# Designing a minibinder against a Coa binding domain protein

The target is the Coa binding domain protein from Anaeramoeba flamelloides.

Target sequence: MMNIINKKFTYAVIGASNNIKKYGYKIVKDLVQSGFNVVPINPHEQQVQNLQAYQTIKQINKKIDVVVFVVPPKVTTKILPQLKEQNITKAWMQPGSESEEAIKYCEENEIKCMHDACIMIERLK

Starting binder: PPPPSREEQLARINERMTAAMRRFFAAAEDADEDDWDSDPNPAAEDEHLRLFRAFDAFIEEMQ

Modelled complex:
């Protein structure tokens, strides 16, 4: 049991959205309503669901424990180096956000990565 | 036939949401990092909303 789901952790959600029909909306809402600390990342929004949003994880002025990816795989791969730069060692790639390239990057850079699992489901186990 | 158990219901919701996420992101393969939330598909969005309602209903019954 690796401790990547922890209510003391802060989760940066890449792909956070204000569109109620998107998974980036649903995941932020689910985590906040369940008592998790969430920081939304969206390149175009100043707020997501009444939370301060940031354009990149580099702009966040607090410690980030886990980065959750809810984006196309090429975006995941492009952003992952920022985790190493910020000394973030945990990543959660939602189904469809992962790739072999992204998973390999995490393995090579000591980033614990979850993939092929939905965080909304796994937190209920 | 007997109704599905709660475990079976959660597994079905998980399977449906996982498949929908994979289909959505596969269709966005050419998205750039500034535009990964920009291509609405009304049919996909309606499916997402149905799945979100099913998940919420399941959570409510657990309480």
């Amino acid at each position: 049991m690796m401790n990547i789901i922890n209510k003391k952790f802060t989760y940066a959600v890449i792909g956070a959205s204000n569109n109620i029909k998107k998974y980036g909306y649903k995941i932020v809402k689910d985590l906040v309503q369940s008592g998790f600390n969430v920081v939304p990342i969206n390149p175009h929004e100043q707020q997501v669901q009444n939370l301060q949003a940031y354009q990149t994880i580099k702009q966040i002025n607090k410690k980030i424990d886990v980065v959750v990816f809810v984006v196309p795989p090429k975006v995941t791969t492009k952003i992952l180096p920022q985790l190493k730069e910020q000394n973030i060692t945990k990543a959660w790639m939602q189904p469809g956000s992962e790739s072999e390239e992204a998973i390999k990057y995490c393995e090579e850079n000591e980033i614990k990565c979850m993939h092929d699992a939905c965080i909304m489901i796994e937190r209920l186990k | 036939p007997p109704p599905p158990s709660r475990e079976e219901q959660l597994a079905r919701i998980n399977e449906r949401m996982t498949a929908a996420m994979r289909r959505f992101f596969a269709a966005a393969e050419d998205a750039d990092e500034d535009d990964w939330d920009s291509d609405p598909n009304p049919a996909a969005e309606d499916e997402h909303l149905r799945l979100f309602r099913a998940f919420d209903a399941f959570i409510e019954e657990m309480q």

Every structure and binding effect described here comes from computational prediction, not from laboratory testing.

## The loop and its flanking helices

Is D37S/E45H an improvement over the starting binder? No, it is predicted to be on par, so the start remains the incumbent. In the loop, D37 gives up a hydrogen bond to target S17 and a salt bridge to target K22, while serine bonds to K22 through backbone and touches target P43. On helix 2, H45 stays against target K21 but loses the hydrogen bond to target N19. Gains and losses may roughly cancel.

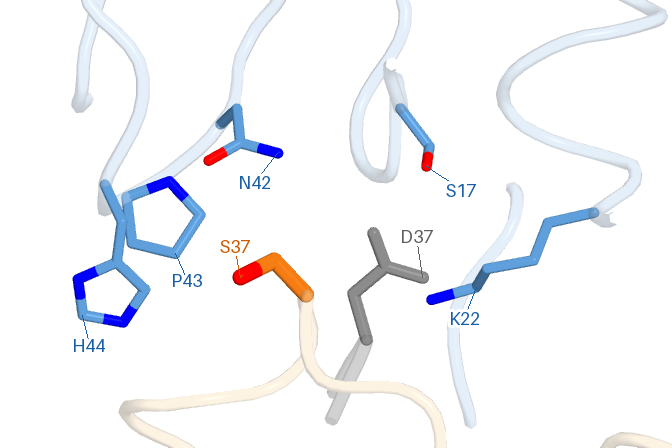
D37S near target S17, K22 and P43, with the old side chain gray, the new one orange and target residues blue. Throughout, dashed lines are the polar contacts of just the one model drawn; the text counts only contacts that most of the models share.

How does A20K/A31S/D56G affect the bound state? The modelled complex is greatly destabilised. Both alanines only grazed the target, whereas D56 on helix 2 formed a salt bridge with target K26. Glycine cannot supply that charge and tends to weaken helices, but the variant's placement is too uncertain to establish a cause.

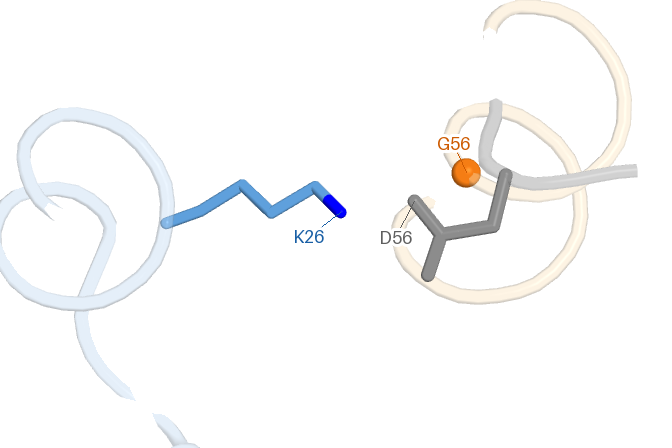
D56G beside target K26.

Does D34L/D37Y/F52M improve binding? No, a regression is predicted. L34 rests on target H44 without the former hydrogen bond, and Y37 trades aspartate's polar partners for packing and bonds to the backbone of target G15 and I41. On helix 2, M52 keeps target Y23 and K26 but loses K21 and K22, which the broader phenylalanine ring also covered.

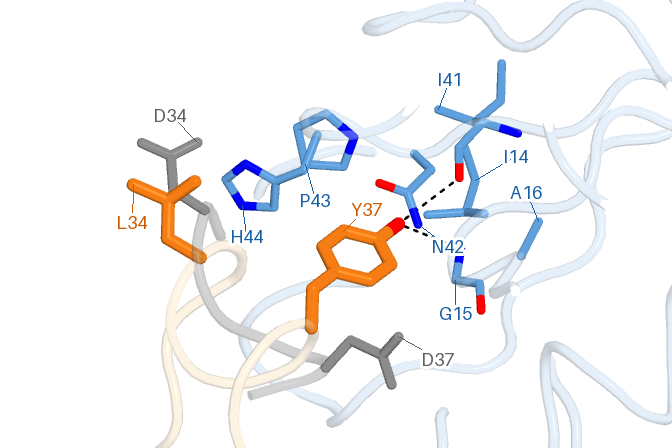
D37Y and D34L near target G15, I41 and H44.

Would M21F/W36F/L51M leave binding unaffected? No, predicted binding drops sharply. On helix 1, F21 exchanges target C118 for M120, while position 51 has little contact either way. In the loop, F36 keeps target I14, G15, N42, P43 and V71 but loses V75. The smaller ring may fill this site less well, though its effect is not isolated.

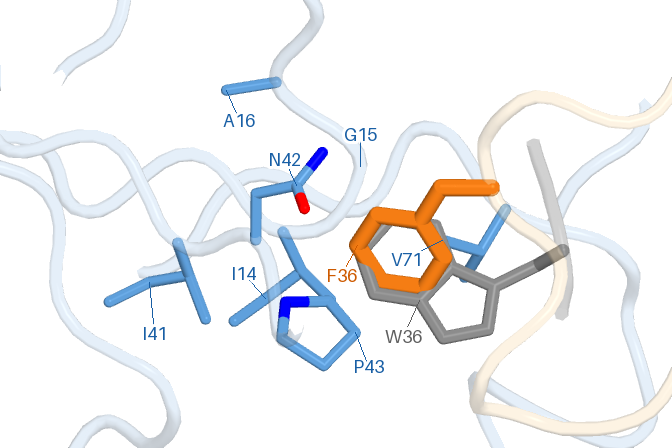
W36F among target I14, G15, P43 and V71.

Is F24E/S38A an improvement over the incumbent? Yes, it is predicted to bind better and becomes the new incumbent. F24 on helix 1 merely lay against target K22. Glutamate adds a salt bridge to that lysine and a hydrogen bond to the backbone of target Y23, a plausible match for this basic patch. In the loop, A38 gains a backbone hydrogen bond to K22, so either replacement may contribute.

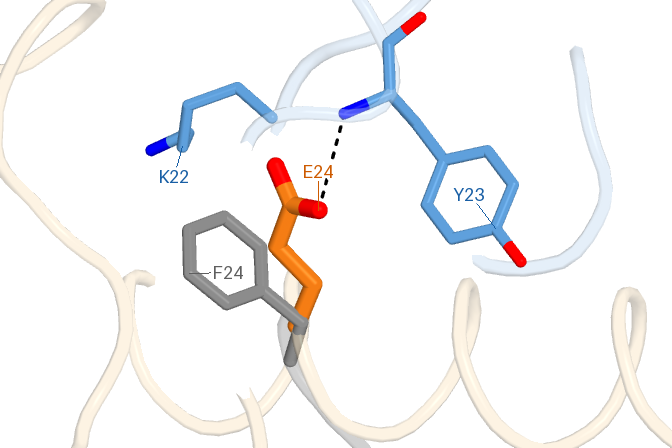
F24E beside target K22 and Y23.

## Around the target's lysines and valines

What does D34Y/F52M do to the bound state? The prediction is destabilisation. Y34 gains a hydrogen bond to target K22 and packing on target P72 and V75. However, M52 loses target K21, and binder E33 loses its salt bridge to target K78. These losses may outweigh the new loop contacts.

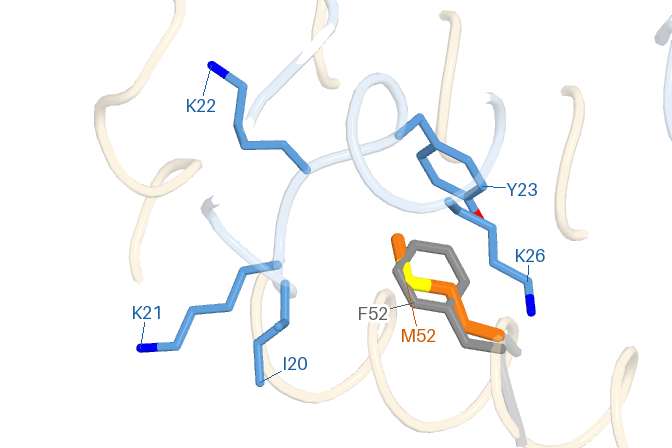
F52M facing target K21, K22, Y23 and K26.

Does F52K/D56E represent an improvement? No, a large regression is predicted. K52 abandons the phenylalanine's packing and puts a positive charge near target K29. E56 keeps aspartate's charge but loses the salt bridge to target K26. Lost packing and charge repulsion probably both hurt on this lysine-rich surface.

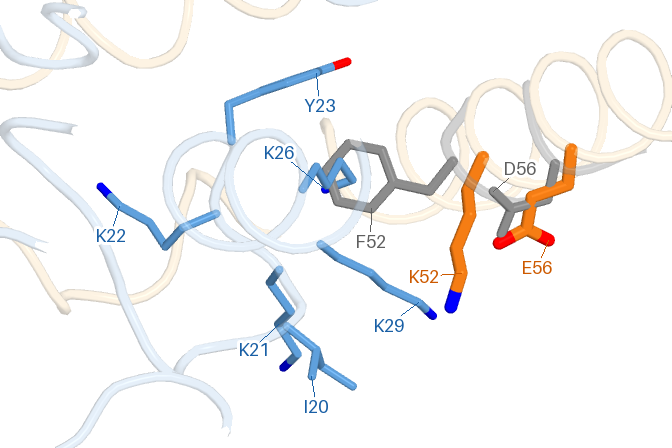
F52K and D56E near target Y23, K26 and K29.

Is it true that A20Q/F25V leaves binding unchanged? Yes, essentially, in the prediction, and the incumbent stays. On helix 1, Q20 adds a hydrogen bond to target Y23. The smaller V25 loses target V70 and V71, keeps G96 and picks up P72, while binder E24 loses its salt bridge. The changes may offset one another.

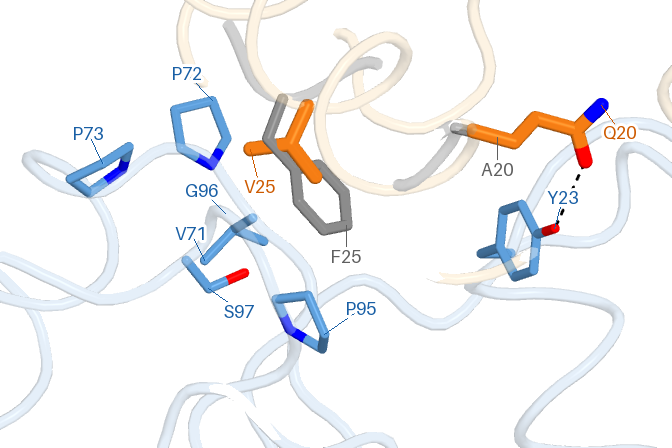
F25V and A20Q near target Y23, P72 and G96.

Does E24L/F25M/L51F outdo the incumbent? No, it is predicted to be a long step backward. M25 keeps the phenylalanine's contacts and adds target P72, and position 51 still only brushes target Y23. Leucine at 24 can make neither the salt bridge to target K22 nor the hydrogen bond to Y23's backbone, making it the likeliest cause.

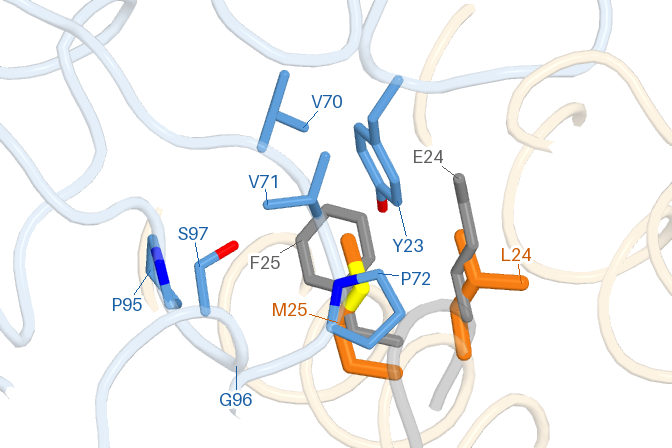
F25M and E24L near target Y23, V70, V71 and P72.

How does the bound state respond to D30E/F52I? It is destabilised in the model. Binder position 30 makes no lasting contact with either side chain. I52 retains only target K26, and binder E24 loses hold of target Y23. A branched side chain seems a poor substitute for the flat ring here.

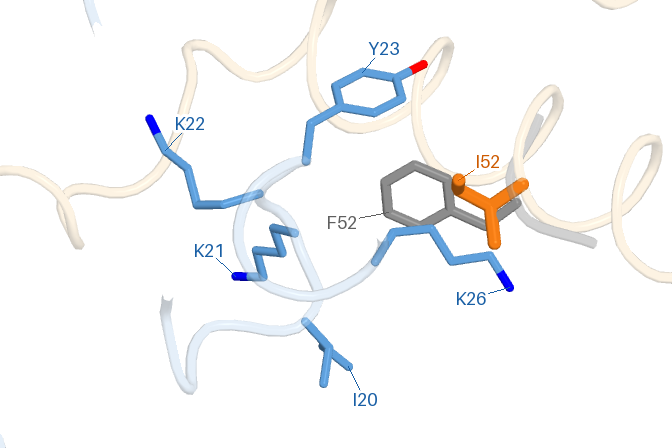
F52I facing target K21, K22, Y23 and K26.

## The helix faces and the loop between them

Does L10E/A20K/E29H improve binding? No, a severe regression is expected. Early in helix 1, L10 packed on target I121 and L124, and glutamate keeps only I121. K20 still touches target Y23, while H29 largely loses target K74. Placing a charge against a hydrophobic patch is a plausible cost, as is making the binder more positive near target lysines.

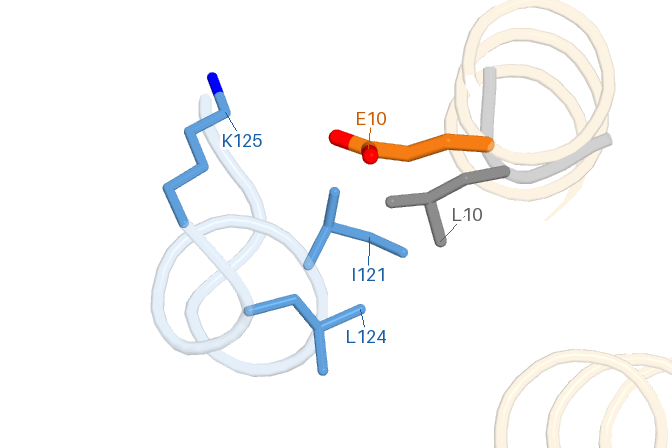
L10E beside target I121 and L124.

Would M17F/M21Q/D35F leave binding unaffected? No, predicted binding rises, and this variant becomes the incumbent. On helix 1, F17 keeps methionine's partners, target Y23, M120 and I121. Q21 trades some packing for a hydrogen bond to target Q94. In the loop, D35 had no stable contact, whereas F35 packs on target V71 and P72 and makes a backbone hydrogen bond to target K22. Covering that nonpolar surface may help, but the credit cannot be divided.

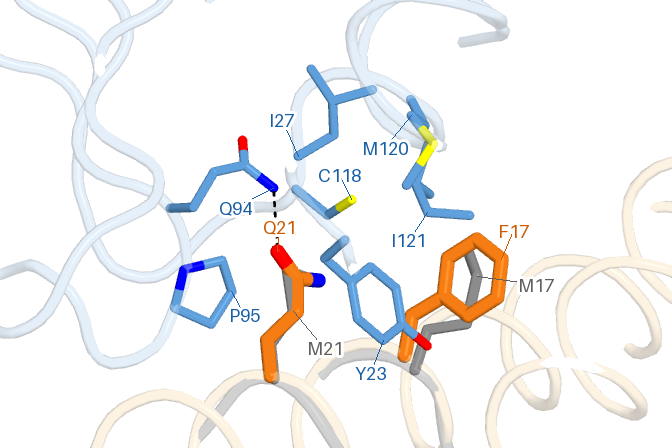
M21Q and M17F near target Y23, Q94, M120 and I121.

Is F25M/D37L/D56E better than the incumbent? No, its predicted binding is far worse. M25 swaps target P95 for P72, and E56 moves its salt bridge from target K26 to K29. L37 loses aspartate's hydrogen bonds to target N19 and N42, suggesting that leucine is ill suited to this polar site.

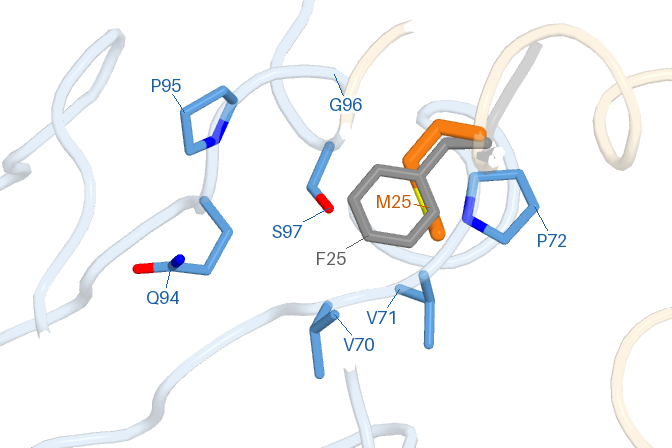
F25M among target V70, V71, P72 and P95.

How would you characterise the impact of Q21P/F55M? The computed complex is strongly destabilised. P21 loses the hydrogen bond to target Q94, and proline is liable to distort helix 1. On helix 2, M55 keeps target M120 and I121 and gains K26, but loses the ring's contacts with target D30 and L124. Either replacement could be responsible.

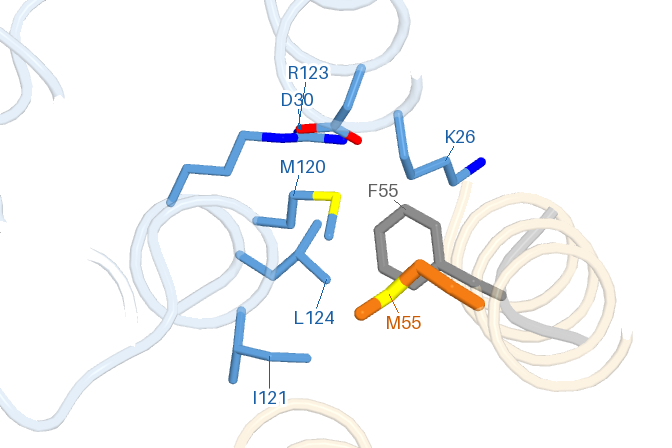
F55M near target K26, D30, M120 and L124.

Does D37L/P40Y represent an improvement? No, the model shows a large regression. L37 again forfeits the hydrogen bonds to target N19 and N42. P40 packed on target K21 and K22, whereas tyrosine finds no lasting partner. Binder F35 also loses contacts, so the loop may depend on these residues for its shape.

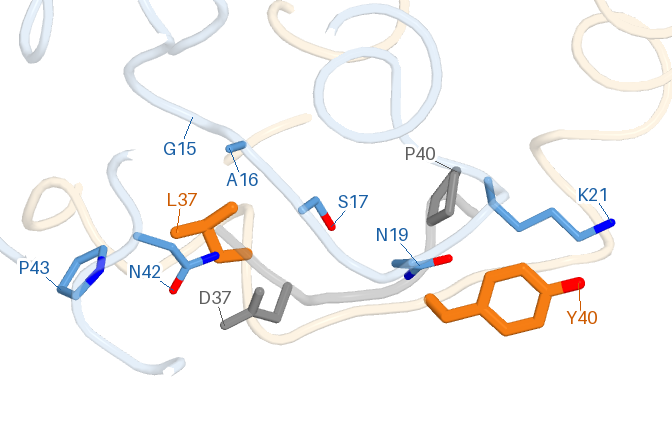
D37L and P40Y near target N19, K21 and N42.

Is binding indifferent to R16Q/D56G? No, it is predicted to fall steeply. Position 16 on helix 1 has no steady target contact before or after. G56 removes the salt bridge to target K26, and binder L49, F52 and F55 each lose packing, consistent with a loosened helix 2.

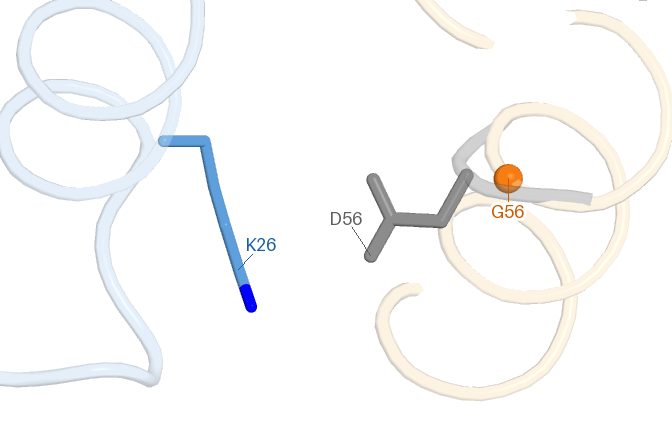
D56G beside target K26.

Is D37S/F52M an improvement over the incumbent? No, it is predicted to be much worse. S37 loses the hydrogen bonds to target N19 and N42, and M52 keeps only target K26. Since D37S was tolerated earlier alongside E45H, suspicion falls on the lost ring, although the loop has changed since then.

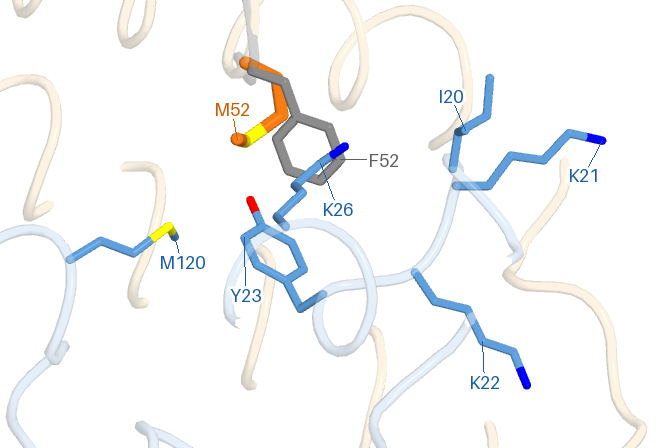
F52M facing target K21, K22, Y23 and K26.

What effect does F25M/A28E have on the bound state? The modelled complex is stabilised, and this variant takes over as incumbent. M25 keeps target V70, V71 and G96 and exchanges P95 for P72. Further along helix 1, A28 only skimmed P72, while glutamate packs on it and forms a salt bridge with target K22. F25M also appeared in much weaker variants, so the new charge is the more tempting explanation, though it is never tried alone.

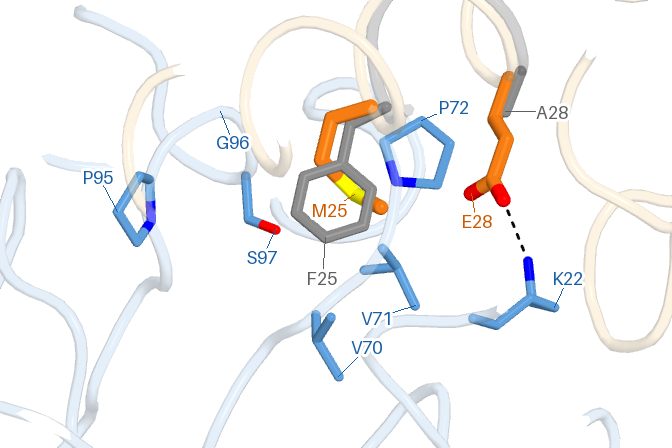
F25M and A28E near target K22, V71 and P72.

## What the target wants

The best design carries M17F/M21Q/F24E/F25M/A28E/D35F/S38A. It is predicted to bind far better than the start, with a confidently modelled interface.

Final binder: PPPPSREEQLARINERFTAAQRREMAAEEDADEDFWDADPNPAAEDEHLRLFRAFDAFIEEMQ

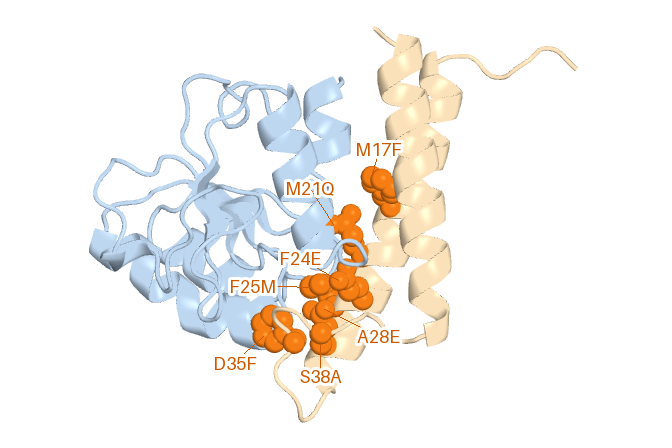
The final complex, with the target pale blue, the binder pale orange and side chains that differ from the start as orange spheres.

The predictions favor acidic side chains facing the target's lysines: binder E24 and E28 at K22, and binder D56 at K26. They also favor hydrophobic cover, with binder L10, F17 and F55 on the patch formed by target M120, I121 and L124, and binder F52 across target K21, K22, Y23 and K26. Binder M25, F35 and W36 cover the surface around target V71, although position 25 accepts several nonpolar shapes. Binder Q21 and D37 supply hydrogen bonds, and P40 holds the loop against target K21 and K22.

Because replacements always come in groups, the warnings are inferences. The predictions argue against replacing F52 or D56, shrinking W36, putting leucine at 24 or 37, placing a charge at 10, and introducing glycine or proline into the binder's helices.